# Designing a minibinder against YiiM

A glutamate stood out at this site, a negative charge on a strand beside a patch of leucine, valine and isoleucine. It belonged to the target, the MOSC domain-containing protein YiiM from Bacillaceae. All structures and binding effects described here were computed rather than measured.

Target sequence: MKQKIFPLQSINVGKVETLQYGEKTLKTAMRKQPITGPAYINKVGFVADQQEFKKHGGTEKALCLYPSEHYSYWRDILQGIEVHTSLFGENLSSIGITEDNTHIGDIFKFGETVIQVTEPRTPCHKIATRYNVPDLERKMRDKGNTGFLLRVLEEGYVNPDDTLQLIETDAHEVPVSFVNHVKFFDPKNPAKIEKILAVDGLSKTLRRSLEKRIAN

Starting binder, a helical minibinder of 68 residues: MTKEEYKQKLIERKGFSEEEADLAVDILFKNGINEEGIEALKEIKKKLDPKGRKFIKRLIIFLAGNLP

Predicted starting complex, target first:
Amino acid sequence: MKQKIFPLQSINVGKVETLQYGEKTLKTAMRKQPITGPAYINKVGFVADQQEFKKHGGTEKALCLYPSEHYSYWRDILQGIEVHTSLFGENLSSIGITEDNTHIGDIFKFGETVIQVTEPRTPCHKIATRYNVPDLERKMRDKGNTGFLLRVLEEGYVNPDDTLQLIETDAHEVPVSFVNHVKFFDPKNPAKIEKILAVDGLSKTLRRSLEKRIAN
Amino acid sequence: MTKEEYKQKLIERKGFSEEEADLAVDILFKNGINEEGIEALKEIKKKLDPKGRKFIKRLIIFLAGNLP
């Protein structure tokens, strides 16, 4: 029987914090914490999660999911760093939902909300800076342990014990891991790119990027 | 929530026309305001042309976010 309901290790939100790096300061929301009560999700993500300088990544990147199954791998790589929930600043620390078993365009019920997978997460250098591990973002990319992003189709509240319920698998069944592979290891393959472009739920930004790769 | 309340929510929050909302609530209430109704709508969707599939998909999404 195909699993439909997936628990979350945690549901995480963060406040803008000012961090010190030598003589410089950086505003960031990388220090997310598990919610303890109801939290509202609008079209651009958790209301509590907004940053002053960059309000949101847009509607296509409203929520970030990271498979907690990957934490043990990072424990081996990040020696001397305590591995914790929301290790990479994700909103959803998932259990049973990974880049291999989840597809672009998949639709989940999450508390009062309905959310949809849009694209793999692109690791950024802020993660490497936070953990003081050179090339951490490249290691995530190369392993394919990137997590992924979701848009919000229905707004609403979620509670700390809410789960992800798979409502519908996208008919094209294009895994997040397939998109990662094409982006980084087969970047100009027209047949594979067309397979990804067939998915209506694909983020507009990634769609345009992939279309440029096969233009001409 | 009553049939009329769902209808008004579809019009006000989801941009349905009056006629679209009338059809939508008839379909939703015929198939159930519950998990079984979502599954029934998915089966109905498979049998429709592209326009019908798009309409039913909007109902599945709305129902999933508005179950009692």

That glutamate, target Glu154, formed a salt bridge with Lys14 on binder helix 1. On binder helix 3, Glu35 hydrogen-bonded to target Gln165 and Lys42 to the backbone of target Ile167, while Glu39 and Lys45 paired with target Lys4 and Glu168, respectively. On helix 4, Ile61 rested on the target's hydrophobic patch of Ile107, Val114 and Leu153. Nearby, binder Ala64 lay against target Ile167 and made a backbone hydrogen bond to target Lys109.

Each mutant was built from, and compared with, the best design so far, called the current lead. Every swap was in the binder.

## Lys14 to Tyr, Glu35 to Lys, Glu43 to Lys

Predicted affinity decreased sharply, and the mutant had no reliable binding pose. Tyr14 lacked the charge that had paired with target Glu154, and Lys35 reversed the charge facing target Gln165. Either could have mattered, whereas binder Glu43 had made no lasting contact.

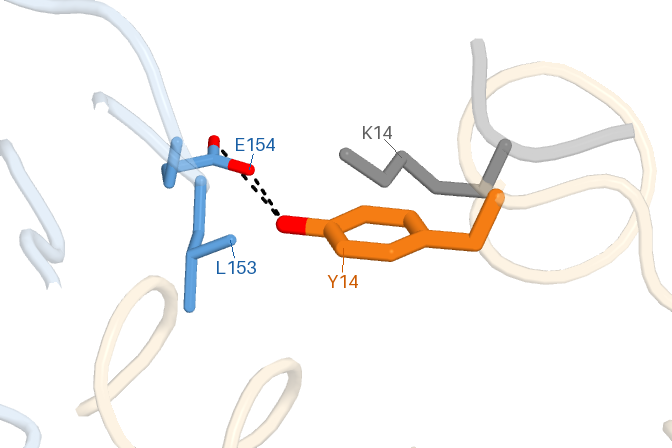
Lys14 to Tyr near target Leu153 and Glu154, with the old side chain gray, the new one orange and target residues blue. Throughout, dashed lines are the polar contacts of just the one model drawn; the text goes by what most predictions agree on, which may be fewer bonds.

## Glu39 to Gln, Ile61 to Thr, Gly65 to Asn

These swaps were predicted to diminish binding greatly, leaving the pose uncertain. Gln39 could not form a salt bridge with target Lys4, and the smaller, polar Thr61 probably suited the hydrophobic patch poorly. Gly65, on helix 4, had only grazed the target.

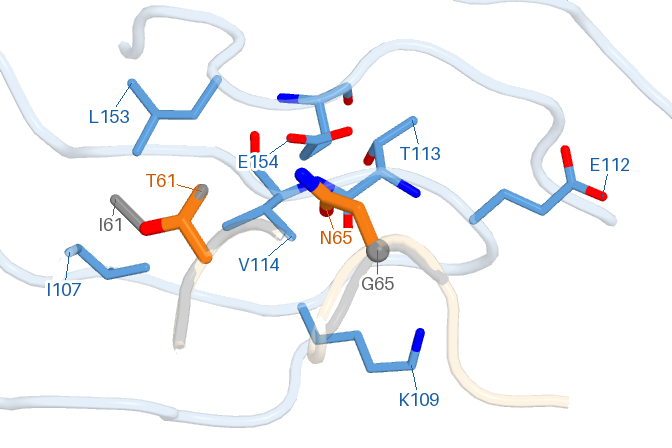
Ile61 to Thr and Gly65 to Asn, overlaid on the earlier pose near target Ile107, Val114, Leu153 and Glu154.

## Gln8 to Lys, Gly65 to Arg

Predicted affinity was essentially unchanged, so the starting design remained the current lead. Arg65 reached the backbone of target Glu112 and Glu155 with hydrogen bonds and lay against Glu112 and Glu154. Binder Lys42 also settled against target Glu168, but Ile61 lost target Ile107, so gains and losses may have cancelled. Position 8, on helix 1, made no steady contact with either side chain.

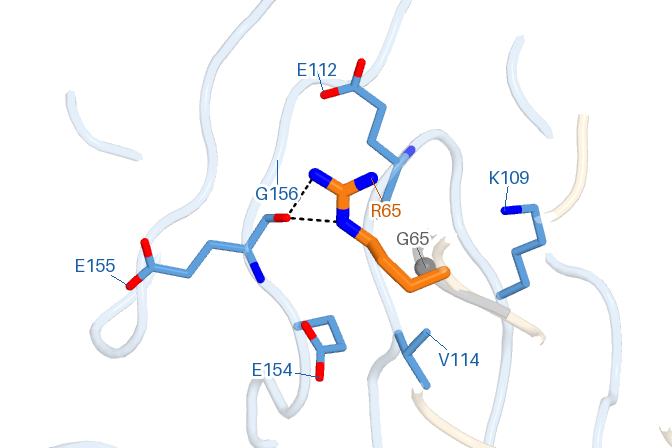
Gly65 to Arg beside target Glu112, Glu154 and Glu155.

## Lys14 to Arg, Glu35 to Tyr, Gly65 to Arg

This combination was predicted to boost binding and became the current lead. Arg14 kept the salt bridge to target Glu154, while Tyr35 traded a hydrogen bond for packing against target Gln165. Arg65 repeated its earlier contacts and added a salt bridge to target Glu112. Binder Leu67 gained a backbone hydrogen bond to target Lys109, and Lys42 and Ile61 changed contacts as before.

Arginine's flat, charged tip can donate several hydrogen bonds, which suits an acidic surface. Still, Arg65 had brought no net gain in the previous mutant, so it could not take the credit alone.

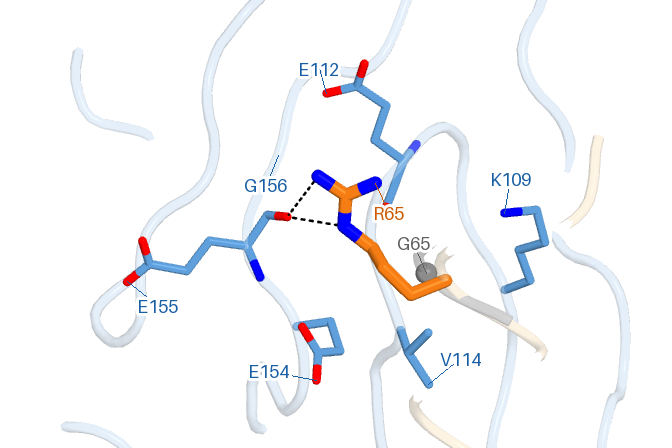
Gly65 to Arg among target Lys109, Glu112, Glu154 and Glu155.

## Arg14 to Gln, Lys45 to Leu

Predicted affinity fell steeply. Gln14 offered target Glu154 only a neutral hydrogen bond, and Leu45 scarcely reached target Glu168. Binder Lys57, on helix 4, took over the pairing with Glu168, but this apparently did not make up for the lost salt bridges.

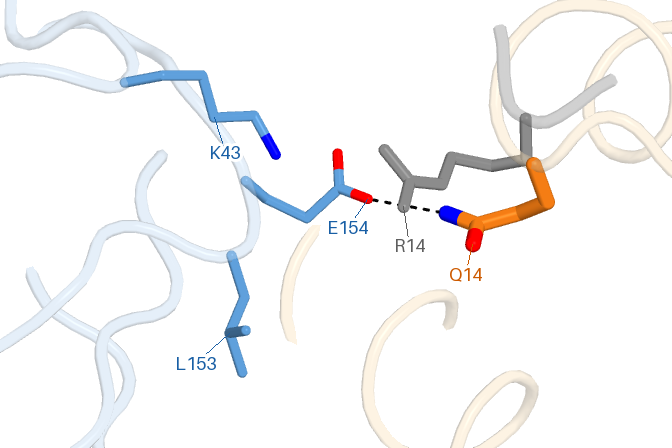
Arg14 to Gln near target Lys43, Leu153 and Glu154.

## Arg13 to Glu, Tyr35 to Leu, Ile38 to Asp

A large loss of binding was predicted, with no dependable pose. Leu35 removed the ring that had lain on target Gln165, and Asp38 put a charge on helix 3 beside hydrophobic target Ile167, a likely mismatch. Binder Arg13 had held no steady contact.

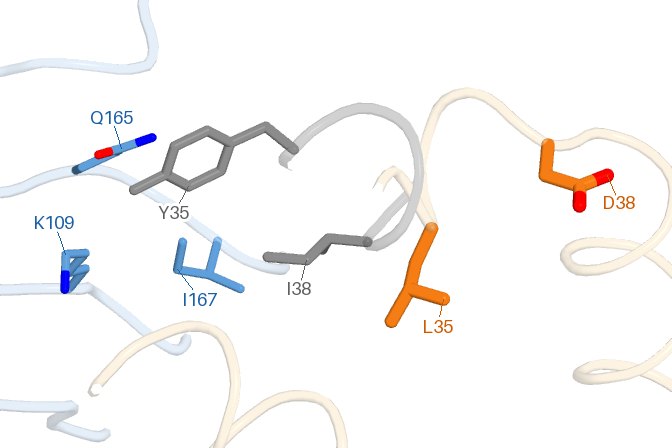
Tyr35 to Leu and Ile38 to Asp, overlaid on the earlier pose near target Lys109, Gln165 and Ile167.

## Arg14 to Tyr, Lys42 to Asn, Lys57 to Tyr

Predicted affinity decreased markedly. Tyr14 hydrogen-bonded to and leaned on target Glu154, without a charge to pair with it. Asn42 still bonded to the target Ile167 backbone but no longer rested on Glu168. Tyr57 gained contact with target Ile107, and binder Tyr35 and Ile38 added packing too. However, Ile61 lost target Val114 and Leu153, and Arg65 lost its salt bridge. The new packing seemingly could not replace these contacts.

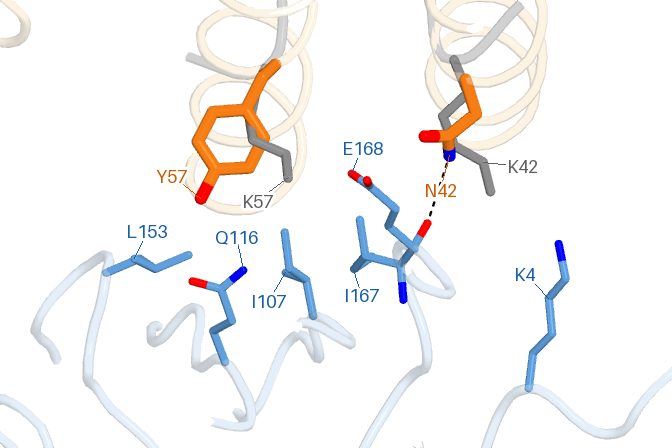
Lys42 to Asn and Lys57 to Tyr near target Ile107, Ile167 and Glu168.

## Ile38 to Phe, Arg65 to Asn

The pair was predicted to diminish binding severely, and no pose could be trusted. Short, neutral Asn65 lacked arginine's reach and charge toward target Glu112. Phe38 may also have been too bulky beside target Ile167.

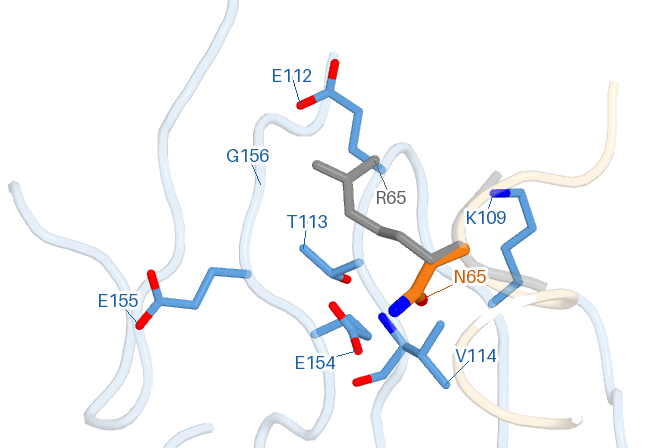
Arg65 to Asn, overlaid on the earlier pose near target Glu112, Glu154 and Glu155.

## Arg14 to Tyr, Lys42 to Tyr, Arg65 to Lys

Predicted affinity dropped far below that of the current lead, and the placement was unresolved. The tyrosines removed positive charges near target Glu154 and Glu168. Lys65 kept its charge, though with fewer hydrogen-bond donors than arginine, and its own effect could not be separated.

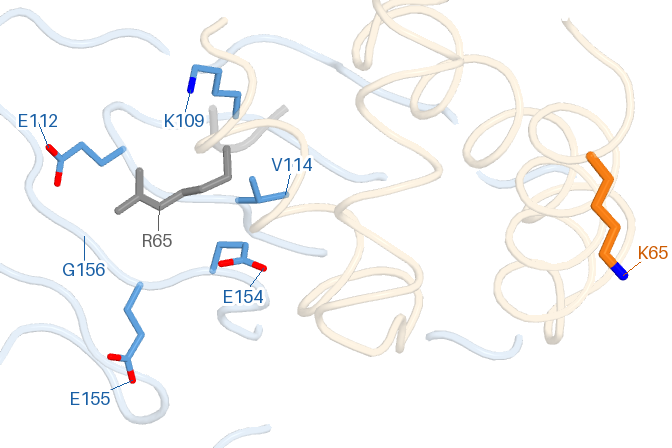
Arg65 to Lys, overlaid on the earlier pose near target Glu112, Glu154 and Glu155.

## Ala64 to Glu, Arg65 to Gln

These neighboring swaps were predicted to diminish binding substantially, without a settled pose. Ala64 had fitted against target Ile167, where a larger, charged glutamate was probably unwelcome. Gln65 gave up the charge that had paired with target Glu112.

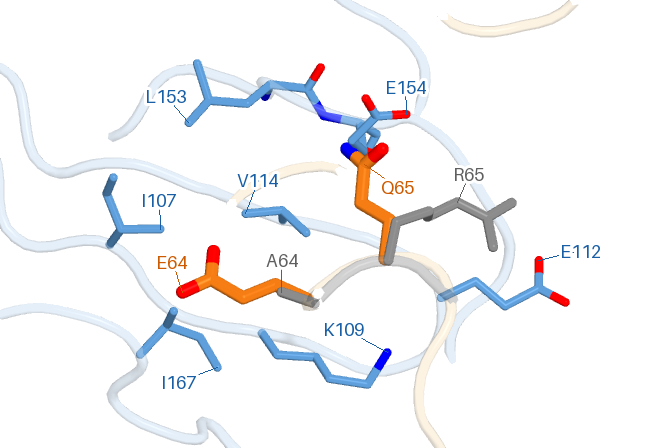
Ala64 to Glu and Arg65 to Gln, overlaid on the earlier pose near target Lys109, Glu112 and Ile167.

## Ile38 to Phe, Lys45 to Ser, Ile61 to Met

The model predicted a major decrease in affinity and could not place the binder reliably. Ser45 could not form a salt bridge with target Glu168. Phe38 and Met61 stayed hydrophobic but changed shape, perhaps spoiling the fit at target Ile167, Val114 and Leu153.

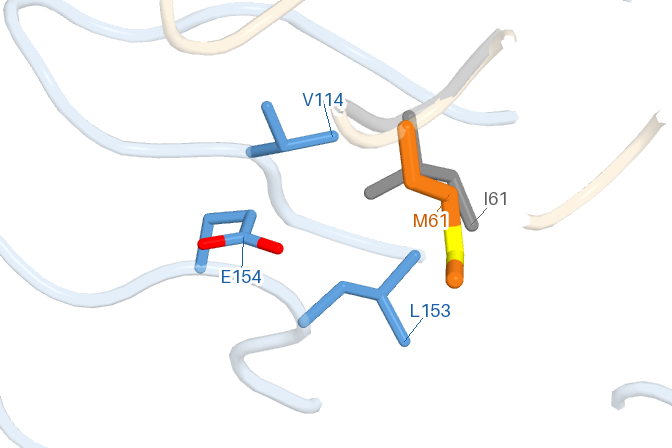
Ile61 to Met, overlaid on the earlier pose near target Val114, Leu153 and Glu154.

## Arg58 to Glu, Leu59 to Val

Predicted affinity increased, making this mutant the current lead. Neither helix 4 position contacted the target steadily, before or after. Elsewhere, binder Arg14 gained a hydrogen bond to the target Leu153 backbone, Tyr35 gained one to Gln165, and Ile38 settled onto Ile167, while Ile61 lost contact with Glu154. The benefit was presumably indirect, perhaps through a small shift of the helices.

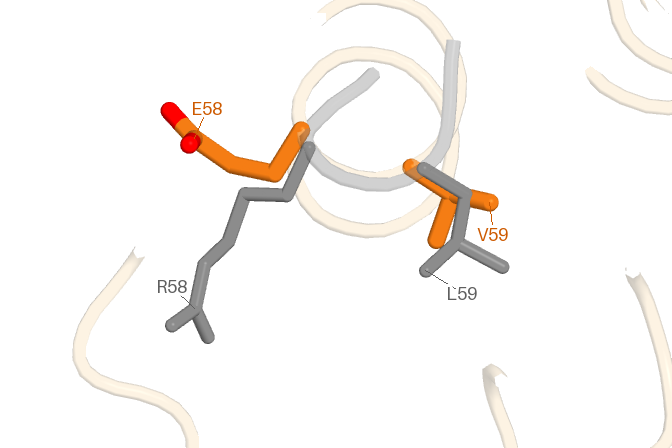
Arg58 to Glu and Leu59 to Val, with no target residue close enough to be drawn.

## Lys57 to Gln, Ile61 to Met, Pro68 to Ser

Binding was predicted to diminish greatly, and the pose became uncertain. Binder Lys57 and the terminal Pro68 had only brushed the target, whereas Ile61 had sat on target Val114 and Leu153. Suspicion therefore fell on flexible methionine replacing branched isoleucine, though that swap was never tested alone.

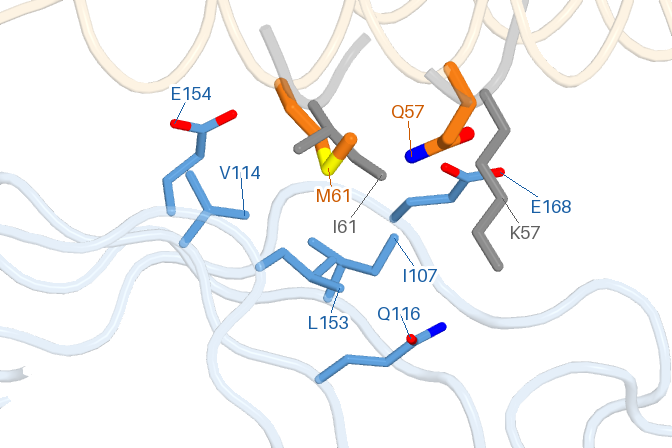
Ile61 to Met and Lys57 to Gln near target Ile107, Val114, Gln116 and Leu153.

## Lys3 to Arg, Phe16 to Leu, Asn66 to Glu

The three swaps were predicted to boost binding and were carried into the current lead. They lay on helix 1, a loop and helix 4, respectively, and none held a steady target contact before or after. The contacts did not explain the gain.

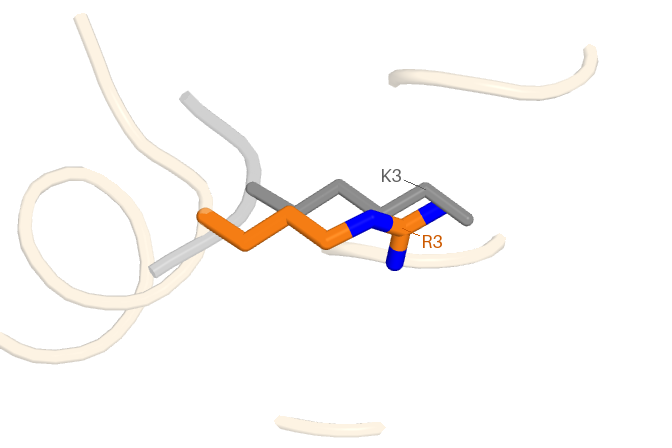
Lys3 to Arg, with no target residue close enough to be drawn.

## Arg14 to Ile, Tyr35 to His, Lys45 to Tyr

Predicted affinity decreased heavily, with no credible pose. Ile14 and Tyr45 removed the charges that had paired with target Glu154 and Glu168. The smaller His35 may also have matched target Gln165 less well.

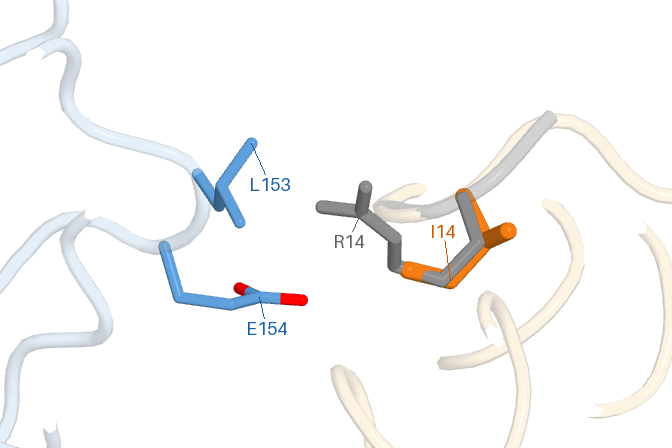
Arg14 to Ile, overlaid on the earlier pose near target Leu153 and Glu154.

## The final design

The best design was the mutant that added Arg3, Leu16 and Glu66, retaining Arg14, Tyr35, Glu58, Val59 and Arg65 from earlier leads. Its predicted affinity was far above that of the start, and its interface was modelled with confidence. In that model, binder Arg13 also paired with target Glu154, and Lys57 rested on target Ile107.

Final sequence: MTREEYKQKLIERRGLSEEEADLAVDILFKNGINYEGIEALKEIKKKLDPKGRKFIKEVIIFLARELP

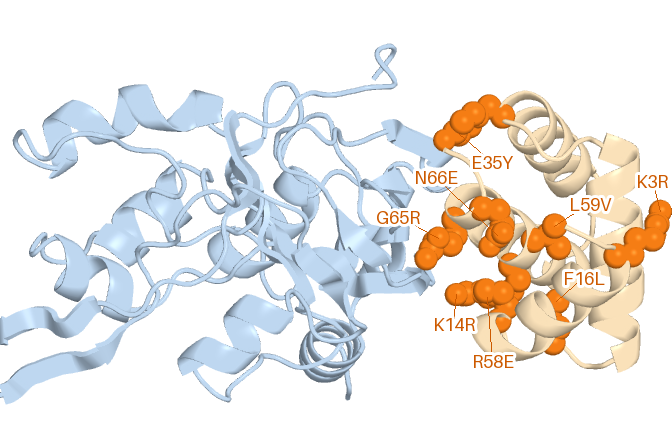
The final complex, with the target pale blue, the binder pale orange and side chains that differ from the start as orange spheres.

## What this target wants from a binder

The predictions favored long, positive side chains facing the target's glutamates: Arg14 and Arg13 at Glu154, Arg65 at Glu112, and Lys45 at Glu168. Binder Lys42 and Arg65 also hydrogen-bonded to the target backbone.

For packing, they favored binder Ile61 on target Val114 and Leu153, Ile38 and small Ala64 against target Ile167, and Tyr35 at target Gln165. The binder backbone at Ala64 and Leu67 held target Lys109.

They argued against removing the positive charge at binder positions 14, 42, 45 or 65, putting acids beside target Ile167, or reshaping Ile38 and Ile61. Because swaps always came in groups, these preferences remained inferences, and some predicted gains arose from positions with no steady target contact.